Side chains at the interface of a nanobody and a bacterial peroxiredoxin

The target was a bacterial thioredoxin-dependent peroxiredoxin: MLKTGQKAPSFELPDATMEMVSLGRFKGKNKVVLFFYAHDSMPQCADEAINFSDREEDFLDQGAVLIGVSQDDVMCHADFCEANGLNAKLLSDVDGEVCKRYGVLHEKNSDGFKRTCVDRVTYIIDRQGVVRYAIPASLHGKEHIAEVLKLVKELN

The binder was a nanobody, which started as: QVQLQESGGGLVQAGGSLKLSCTASGLISSIKAMGWFRQIARKKREFVASINVRSGRTNYLDSVKGRFIISRDDAKNTLYLQMNSLKPEDTAVYYCAAYAIYEIGGRRIGSVYWGQGTQVTVSS

Predicted starting complex, target first:
């Protein structure tokens, strides 16, 4: 995980519509809630993305944009958003390079094979591109979103 | 590794139609989605339409929905954009894009490839 007070690593990743989204577009304009997760298909991850999307207007009222990142490809995100009626900004880090820079990529042994996995971590990044909070996601999905929103409200 | 060539742009009067084409070459088996983007003068490039290569599912910018139709001919590796009921605000350079996934050294790498663009000008 990244440390509080450091500059957030840069990224440029495609969303479900193949639009390239960079962190730099929000500097001086928005706070960024950047949530990392393993896969759209995992129930905990799906619930988190849906719960964030349900509160999107509350975050926008606080000047914050919501951005999700996983190793799913753009087609997977597009299908996921369609199936759940979501407009969430979900970015595709297929090779895991951005996940690695954010300190959320780790190896996991499964049936004698090594696989990479993305930890569920939410970063709150201020308007200057500085990491203000790094929050491991809890099993209580809606409470996680509510805590993230509370912390966003405390930032200028 | 993927090369895209647009054609079909030009001058058209408002209310008219144009059909853009984009031919893909190179490692086309890696392409998972294709789309059209446009750059209106002094603005950022914006999404217009996309198509999932495997499922055929399409997505559109709200302002073109019902007027533009994206389609693909798999045999010719060609993406199309049928543009109907054109308006002066549709004037832009239109770009073809492809999203491809490669496996290199056991890692999956996603990349977006762009064409050179074709000018569409809609006169009032």
């Amino acid at each position: 995980m990244l440390k509080t007070g450091q500059k957030a690593p840069s990224f440029e990743l495609p969303d479900a519509t193949m639009e390239m989204v960079s962190l730099g577009r929000f500097k001086g304009k928005n706070k960024v809630v950047l949530f990392f997760y393993a896969h759209d298909s995992m129930p905990q991850c799906a619930d988190e993305a849906i719960n964030f999307s349900d509160r999107e207007e509350d975050f926008l009222d606080q000047g914050a944009v919501l951005i999700g990142v996983s190793q799913d490809d753009v087609m997977c995100h597009a299908d996921f958003c369609e199936a759940n009626g979501l407009n969430a900004k979900l970015l595709s880090d297929v090779d895991g390079e951005v996940c690695k820079r954010y300190g959320v990529l780790h190896e996991k042994n499964s049936d004698g094979f090594k696989r990479t996995c993305v930890d569920r971590v939410t970063y709150i990044i201020d308007r200057q591109g500085v990491v203000r909070y790094a929050i491991p996601a809890s099993l209580h999905g809606k409470e996680h979103i509510a805590e993230v929103l509370k912390l966003v409200k405390e930032l200028n | 590794q993927v090369q895209l060539q647009e054609s079909g742009g030009g001058l058209v009067q408002a209310g008219g139609s144009l059909k853009l084409s984009c031919t893909a070459s190179g490692l086309i088996s890696s392409i998972k989605a294709m789309g059209w983007f446009r750059q209106i003068a002094r603005k950022k490039r914006e999404f217009v339409a996309s198509i999932n290569v495997r499922s055929g599912r399409t997505n559109y910018l709200d302002s073109v929905k019902g007027r533009f139709i994206i389609s693909r001919d798999d045999a010719k590796n060609t993406l199309y954009l049928q543009m109907n009921s054109l308006k002066p605000e549709d004037t832009a350079v239109y770009y073809c894009a492809a999203y491809a996934i490669y496996e290199i050294g056991g890692r999956r790498i996603g990349s977006v490839y762009w064409g050179q663009g074709t000018q569409v000008t809609v006169s009032s």

The site combined strand residues of the target, including P14, M18 and M20, with loop residues T17, D73, V94 and D95 and helical residues V74, M75, D79, E82 and E97. It thus offered both hydrophobic surface and acidic side chains. Numbering is sequential along each chain and follows no antibody scheme. All structures and binding outcomes here were computed, and none was measured. Each design was built from, and compared with, the best so far, called the incumbent. Substitutions always refer to the binder.

The first design carried R108->W in CDR3, where the arginine lay against target V94 and shared a backbone hydrogen bond with target D95. Predicted affinity fell. The variant could not be placed reliably on the target, so its contacts were unknown. A rigid, neutral indole may have suited this acidic neighbourhood less than a flexible cation did.

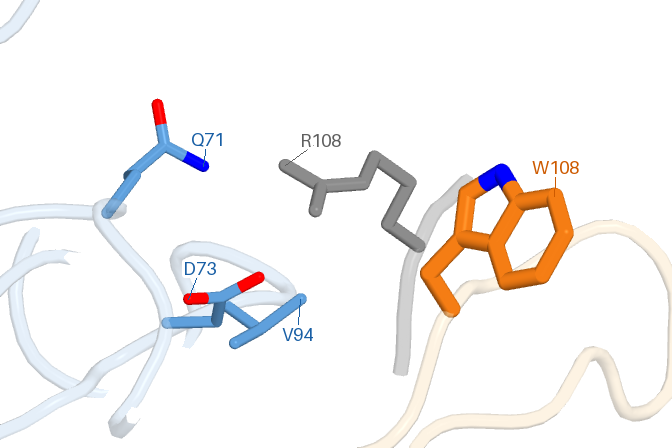
R108->W beside target Q71, D73 and V94, with the old side chain gray, the new one orange and target residues blue. The close-ups each come from a single predicted structure, whose polar contacts are dashed; the text counts only contacts that most of the models share.

I104->D put an acid in place of a CDR3 isoleucine that had no lasting contact with the target. Predicted binding stayed about the same, and the starting design remained the incumbent. The variant's placement was uncertain, but the result was consistent with a side chain lying outside the interface.

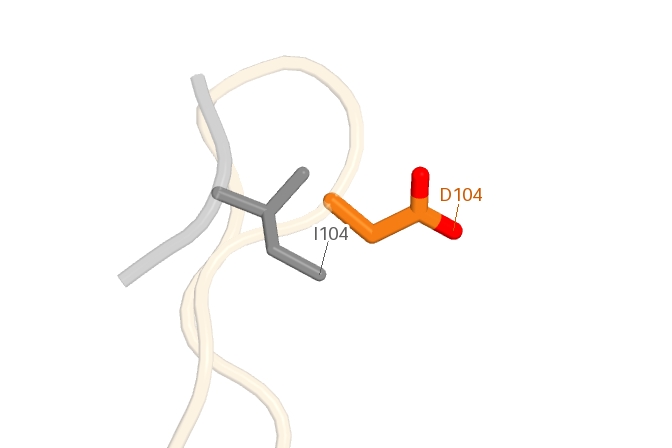
I104->D, with no target residue near enough to be drawn.

In CDR2, N59->S shortened an asparagine that only grazed target A78. This design was predicted to bind worse. No dependable model of the complex emerged, and so faint an original contact did not explain the loss.

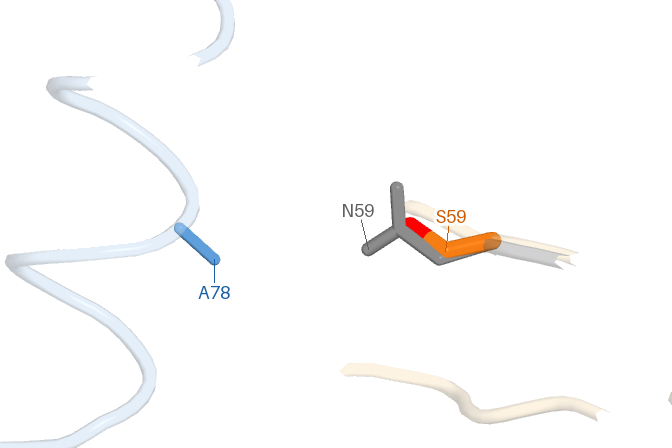
N59->S laid onto the earlier design's pose, near target A78.

The next design combined N52->R/I101->L. The CDR2 asparagine had rested on target M75, and the CDR3 isoleucine on target D73. Predicted affinity rose sharply, and this design became the incumbent. R52 kept the contact with M75, hydrogen bonded to its backbone and formed a salt bridge with target D79, while L101 reached target V94 as well as D73. Arginine can lay its long stem along a hydrophobic residue while delivering charge to an acid beyond it, and leucine carries its branch farther out than isoleucine. Either substitution, or both, could have supplied the gain.

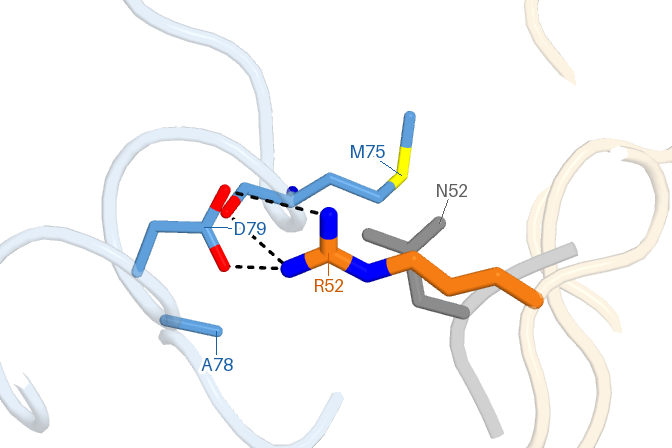
N52->R with target M75, A78 and D79.

R57->K exchanged one cation for another in CDR2, where the arginine by now formed salt bridges with target D79 and E82. The substitution was predicted to boost binding and was carried forward. Lysine bridged the same acids, so the contacts alone did not account for the improvement. Its smaller charged group may have fitted more easily alongside binder R52, which also engaged D79.

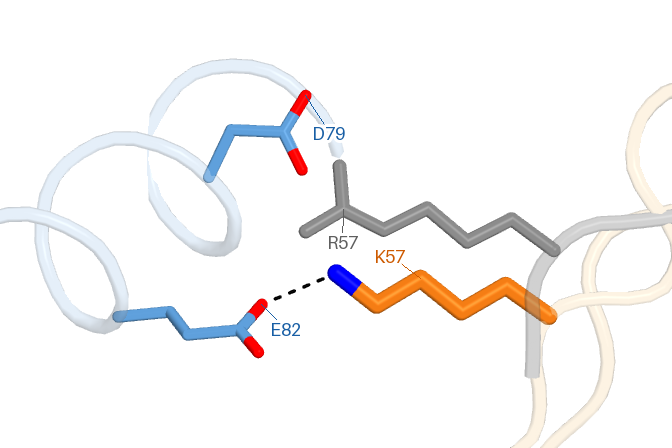
R57->K with target D79 and E82.

N59->G/L101->F altered two loops at once. In the incumbent, N59 brushed target T17, and L101 sat against target D73 and V94. The pair was predicted to diminish binding greatly, and no trustworthy arrangement of the complex was found. Phenylalanine may have been too bulky for the leucine's place, and glycine may have loosened CDR2. Since shortening N59 had already been unfavorable, the ring could not be assigned the whole loss.

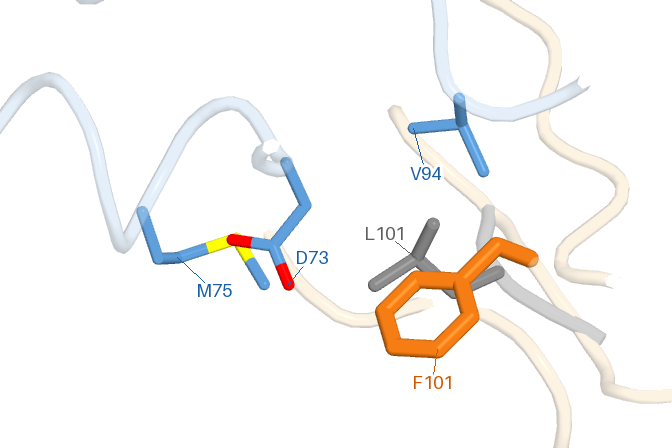
L101->F laid onto the earlier design's pose, with target D73, M75 and V94.

A98->Q/Y99->T changed adjacent residues of CDR3. The alanine had no persistent partner, whereas the tyrosine touched target M18, D73, V74 and M75 and hydrogen bonded to the backbone of V74. Predicted affinity dropped steeply. The binding geometry became uncertain. Threonine was probably too short to span the surface that tyrosine had covered, although the glutamine may have contributed too.

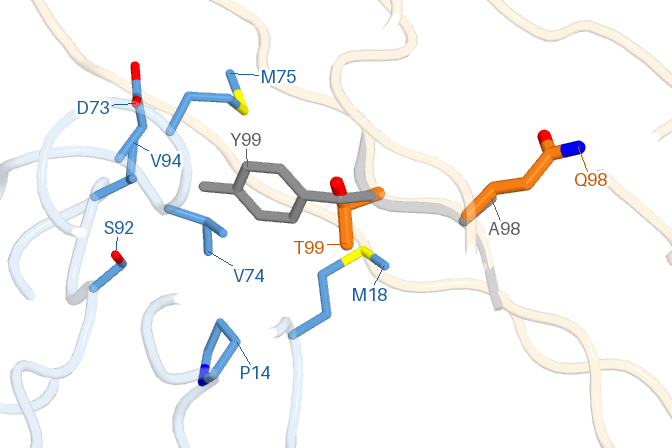
A98->Q/Y99->T laid onto the earlier design's pose, with target P14, M18, D73, V74, M75, S92 and V94.

Y99->W changed the same tyrosine alone, offering a larger aromatic ring to the patch around target M18 and V74. This design was predicted to bind far worse, and its position on the target was unresolved. Aromatic character was apparently not enough. Tryptophan has a different outline and lacks the hydroxyl, so it may have spoiled both the fit and the hydrogen bond.

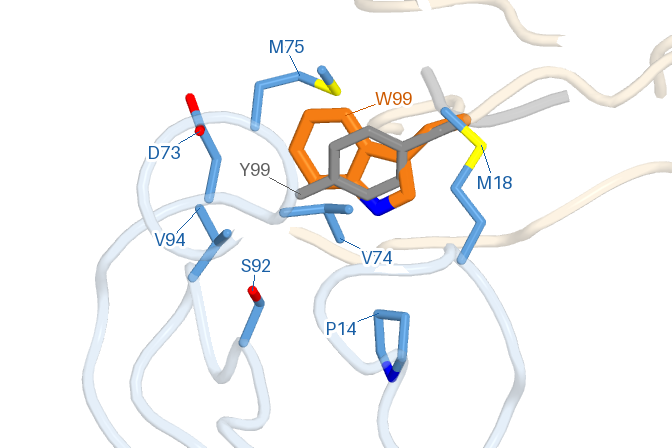
Y99->W among target P14, M18, D73, V74, M75, S92 and V94.

Near the end of CDR3, V112->T replaced a valine nestled against target P14 and M20. A large fall in predicted affinity followed, with no reliable bound structure. Threonine has nearly the shape of valine but trades a methyl group for a hydroxyl. The likely cost was therefore polarity: proline and methionine side chains offer a hydroxyl little in return for the water it gives up.

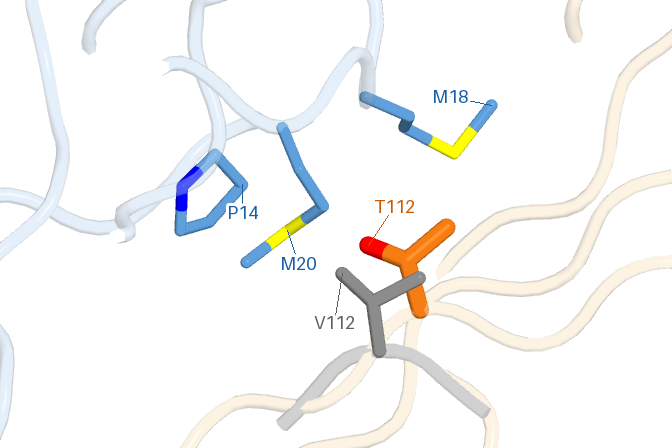
V112->T with target P14, M18 and M20.

R52->N/R108->K restored the original asparagine in CDR2 and placed a lysine in CDR3. R52 had leaned on target M75 and paired with D79, while R108 touched target V94 and, in this incumbent, hydrogen bonded to the backbone of Q71. Predicted binding was much worse, and the variant found no well-defined seat. Asparagine could not supply the salt bridge, and lysine kept the charge without arginine's broad hydrogen-bonding group. The two effects could not be separated.

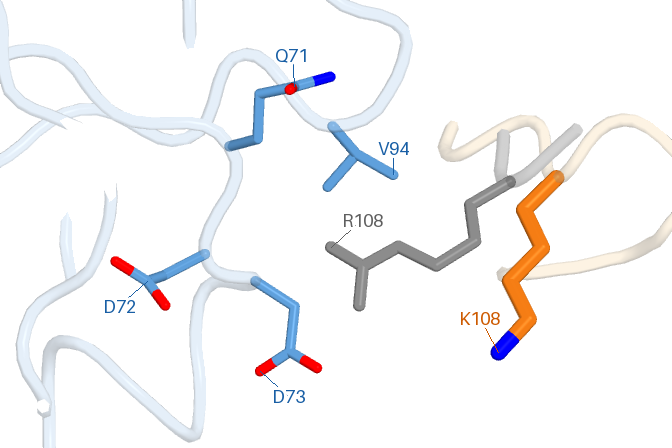
R108->K laid onto the earlier design's pose, with target Q71, D72, D73 and V94.

In CDR1, A33->M lengthened an alanine that just reached target M18. Predicted affinity rose, making this design the new incumbent. The methionine settled against target M18, V74 and M75, on the same patch that binder Y99 used. A flexible, nonpolar chain probably filled space that alanine had left empty, burying more hydrophobic surface.

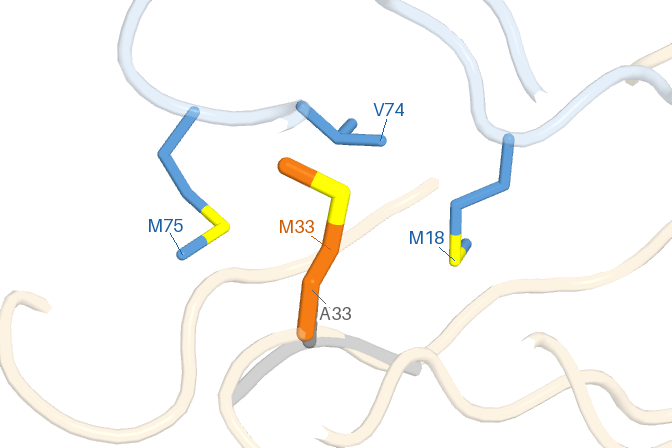
A33->M with target M18, V74 and M75.

L101->Q put an amide where leucine had contacted target D73 and V94. The substitution was predicted to diminish binding. Glutamine stayed against D73 and gained a hydrogen bond to it, but the contact with V94 disappeared, as did the hydrogen bond from binder Y99 to the backbone of target V74. The new polar interaction apparently did not repay the lost hydrophobic contact and the disturbance nearby.

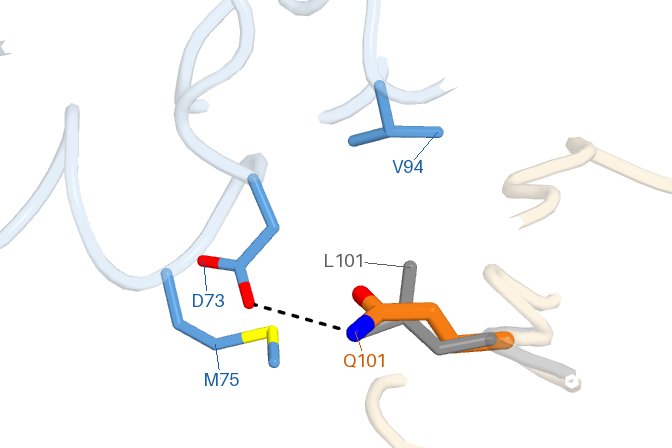
L101->Q with target D73, M75 and V94.

S50->R introduced a long cation in CDR2, in place of a serine that skimmed target M18. The design was predicted to bind worse. The arginine made only glancing contacts with target A16, T17, M18 and A78, although binder R52 regained its hydrogen bond to the backbone of target M75. With no acid among its partners, the added charge was probably partly buried without compensation.

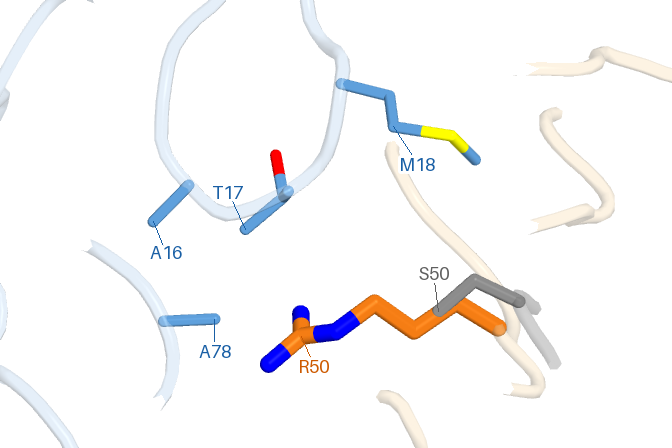
S50->R with target A16, T17, M18 and A78.

R52->N/L101->V shortened both the arginine that engaged target M75 and D79 and the leucine that met target D73 and V94. Predicted affinity fell a long way. N52 lost the salt bridge and hardly reached M75, V101 kept only a light touch on V94, and binder Y99 lost its contact with M75. Both replacements seemed too short for their partners. This agreed with the earlier gain from R52 and L101 together, but again isolated neither.

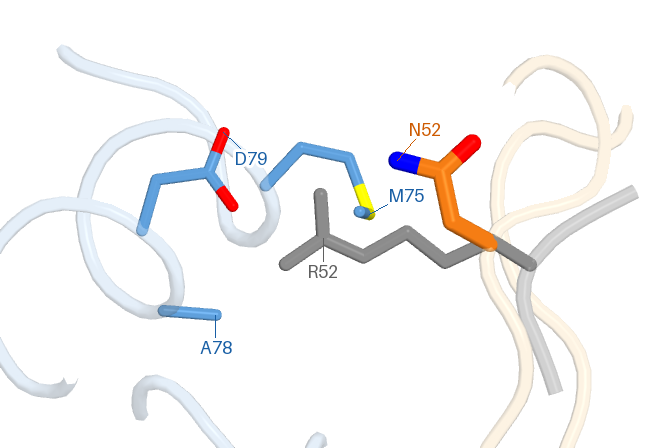
R52->N with target M75, A78 and D79.

Y99->M substituted a flexible chain for the ring that covered target M18, D73, V74 and M75 and bonded to the V74 backbone. The predicted result was far worse binding, with no convincing placement of the nanobody. Taken with the threonine and tryptophan variants, this suggested that the position needed tyrosine's particular combination of a flat ring and a terminal hydroxyl.

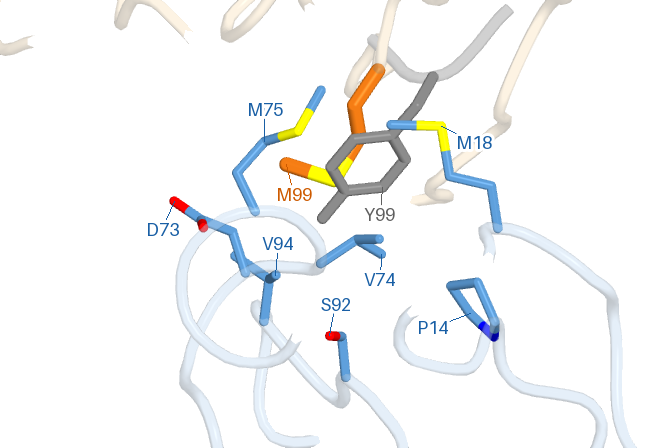
Y99->M among target P14, M18, D73, V74, M75, S92 and V94.

At the base of CDR3, A97->W enlarged an alanine that had only marginal contact with target M18. This was predicted to diminish binding severely. The tryptophan did press against M18, but the nanobody shifted on the target. Binder M33 lost V74 and picked up T17, while in the framework F37 lost target M18 and E19 and F47 took them up. The large ring seems to have acted as a wedge, gaining a local contact at the expense of the overall fit.

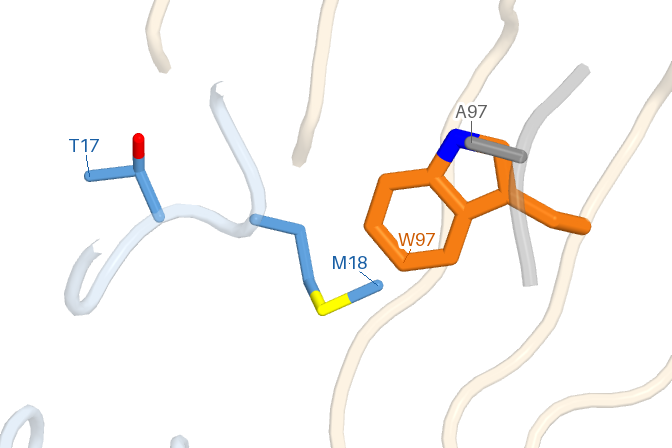
A97->W with target T17 and M18.

The best design overall was the incumbent carrying A33->M/N52->R/R57->K/I101->L. Its interface was modelled with confidence, and it was predicted to bind far better than the starting nanobody. Its sequence was: QVQLQESGGGLVQAGGSLKLSCTASGLISSIKMMGWFRQIARKKREFVASIRVRSGKTNYLDSVKGRFIISRDDAKNTLYLQMNSLKPEDTAVYYCAAYALYEIGGRRIGSVYWGQGTQVTVSS

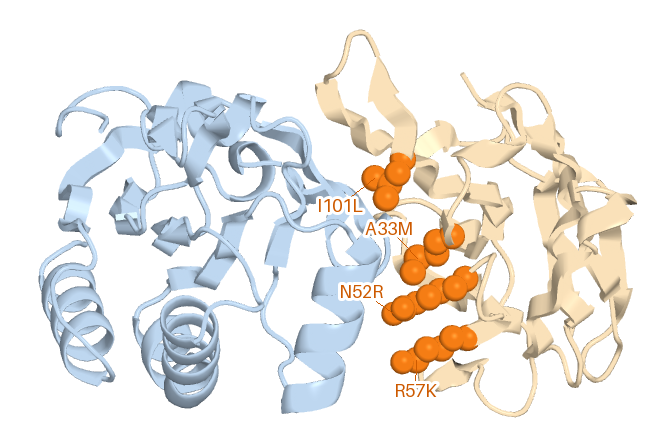
The final complex, with the target pale blue, the binder pale orange and the side chains that differ from the start as orange spheres.

The predictions favored a closely fitted hydrophobic core on this target. Target M18, V74 and M75 were best served by tyrosine at binder position 99, with its bond to the V74 backbone, and methionine at 33. Leucine at 101 reached target V94, and nonpolar valine at 112 suited target P14 and M20. Binder K32, F37 and F47 added contacts but were never varied.

Around that core, the predictions favored cations with acids to pair with: arginine at binder position 52 for target D79, and lysine at 57 for D79 and E82. Binder R107, also never varied, paired with target D95 and E97, and arginine remained the best choice tried at 108, beside target V94. Binder K44 lay near the like charge of target R25, a possible repulsion that went untested.

The predictions argued against replacing Y99, placing polar groups at 101 or 112, putting an unpaired charge at 50, forcing a large ring into 97, and, for unclear reasons, shortening N59. Added length was favored where it appeared to fill a gap or reach an acid while leaving the neighbouring contacts in place.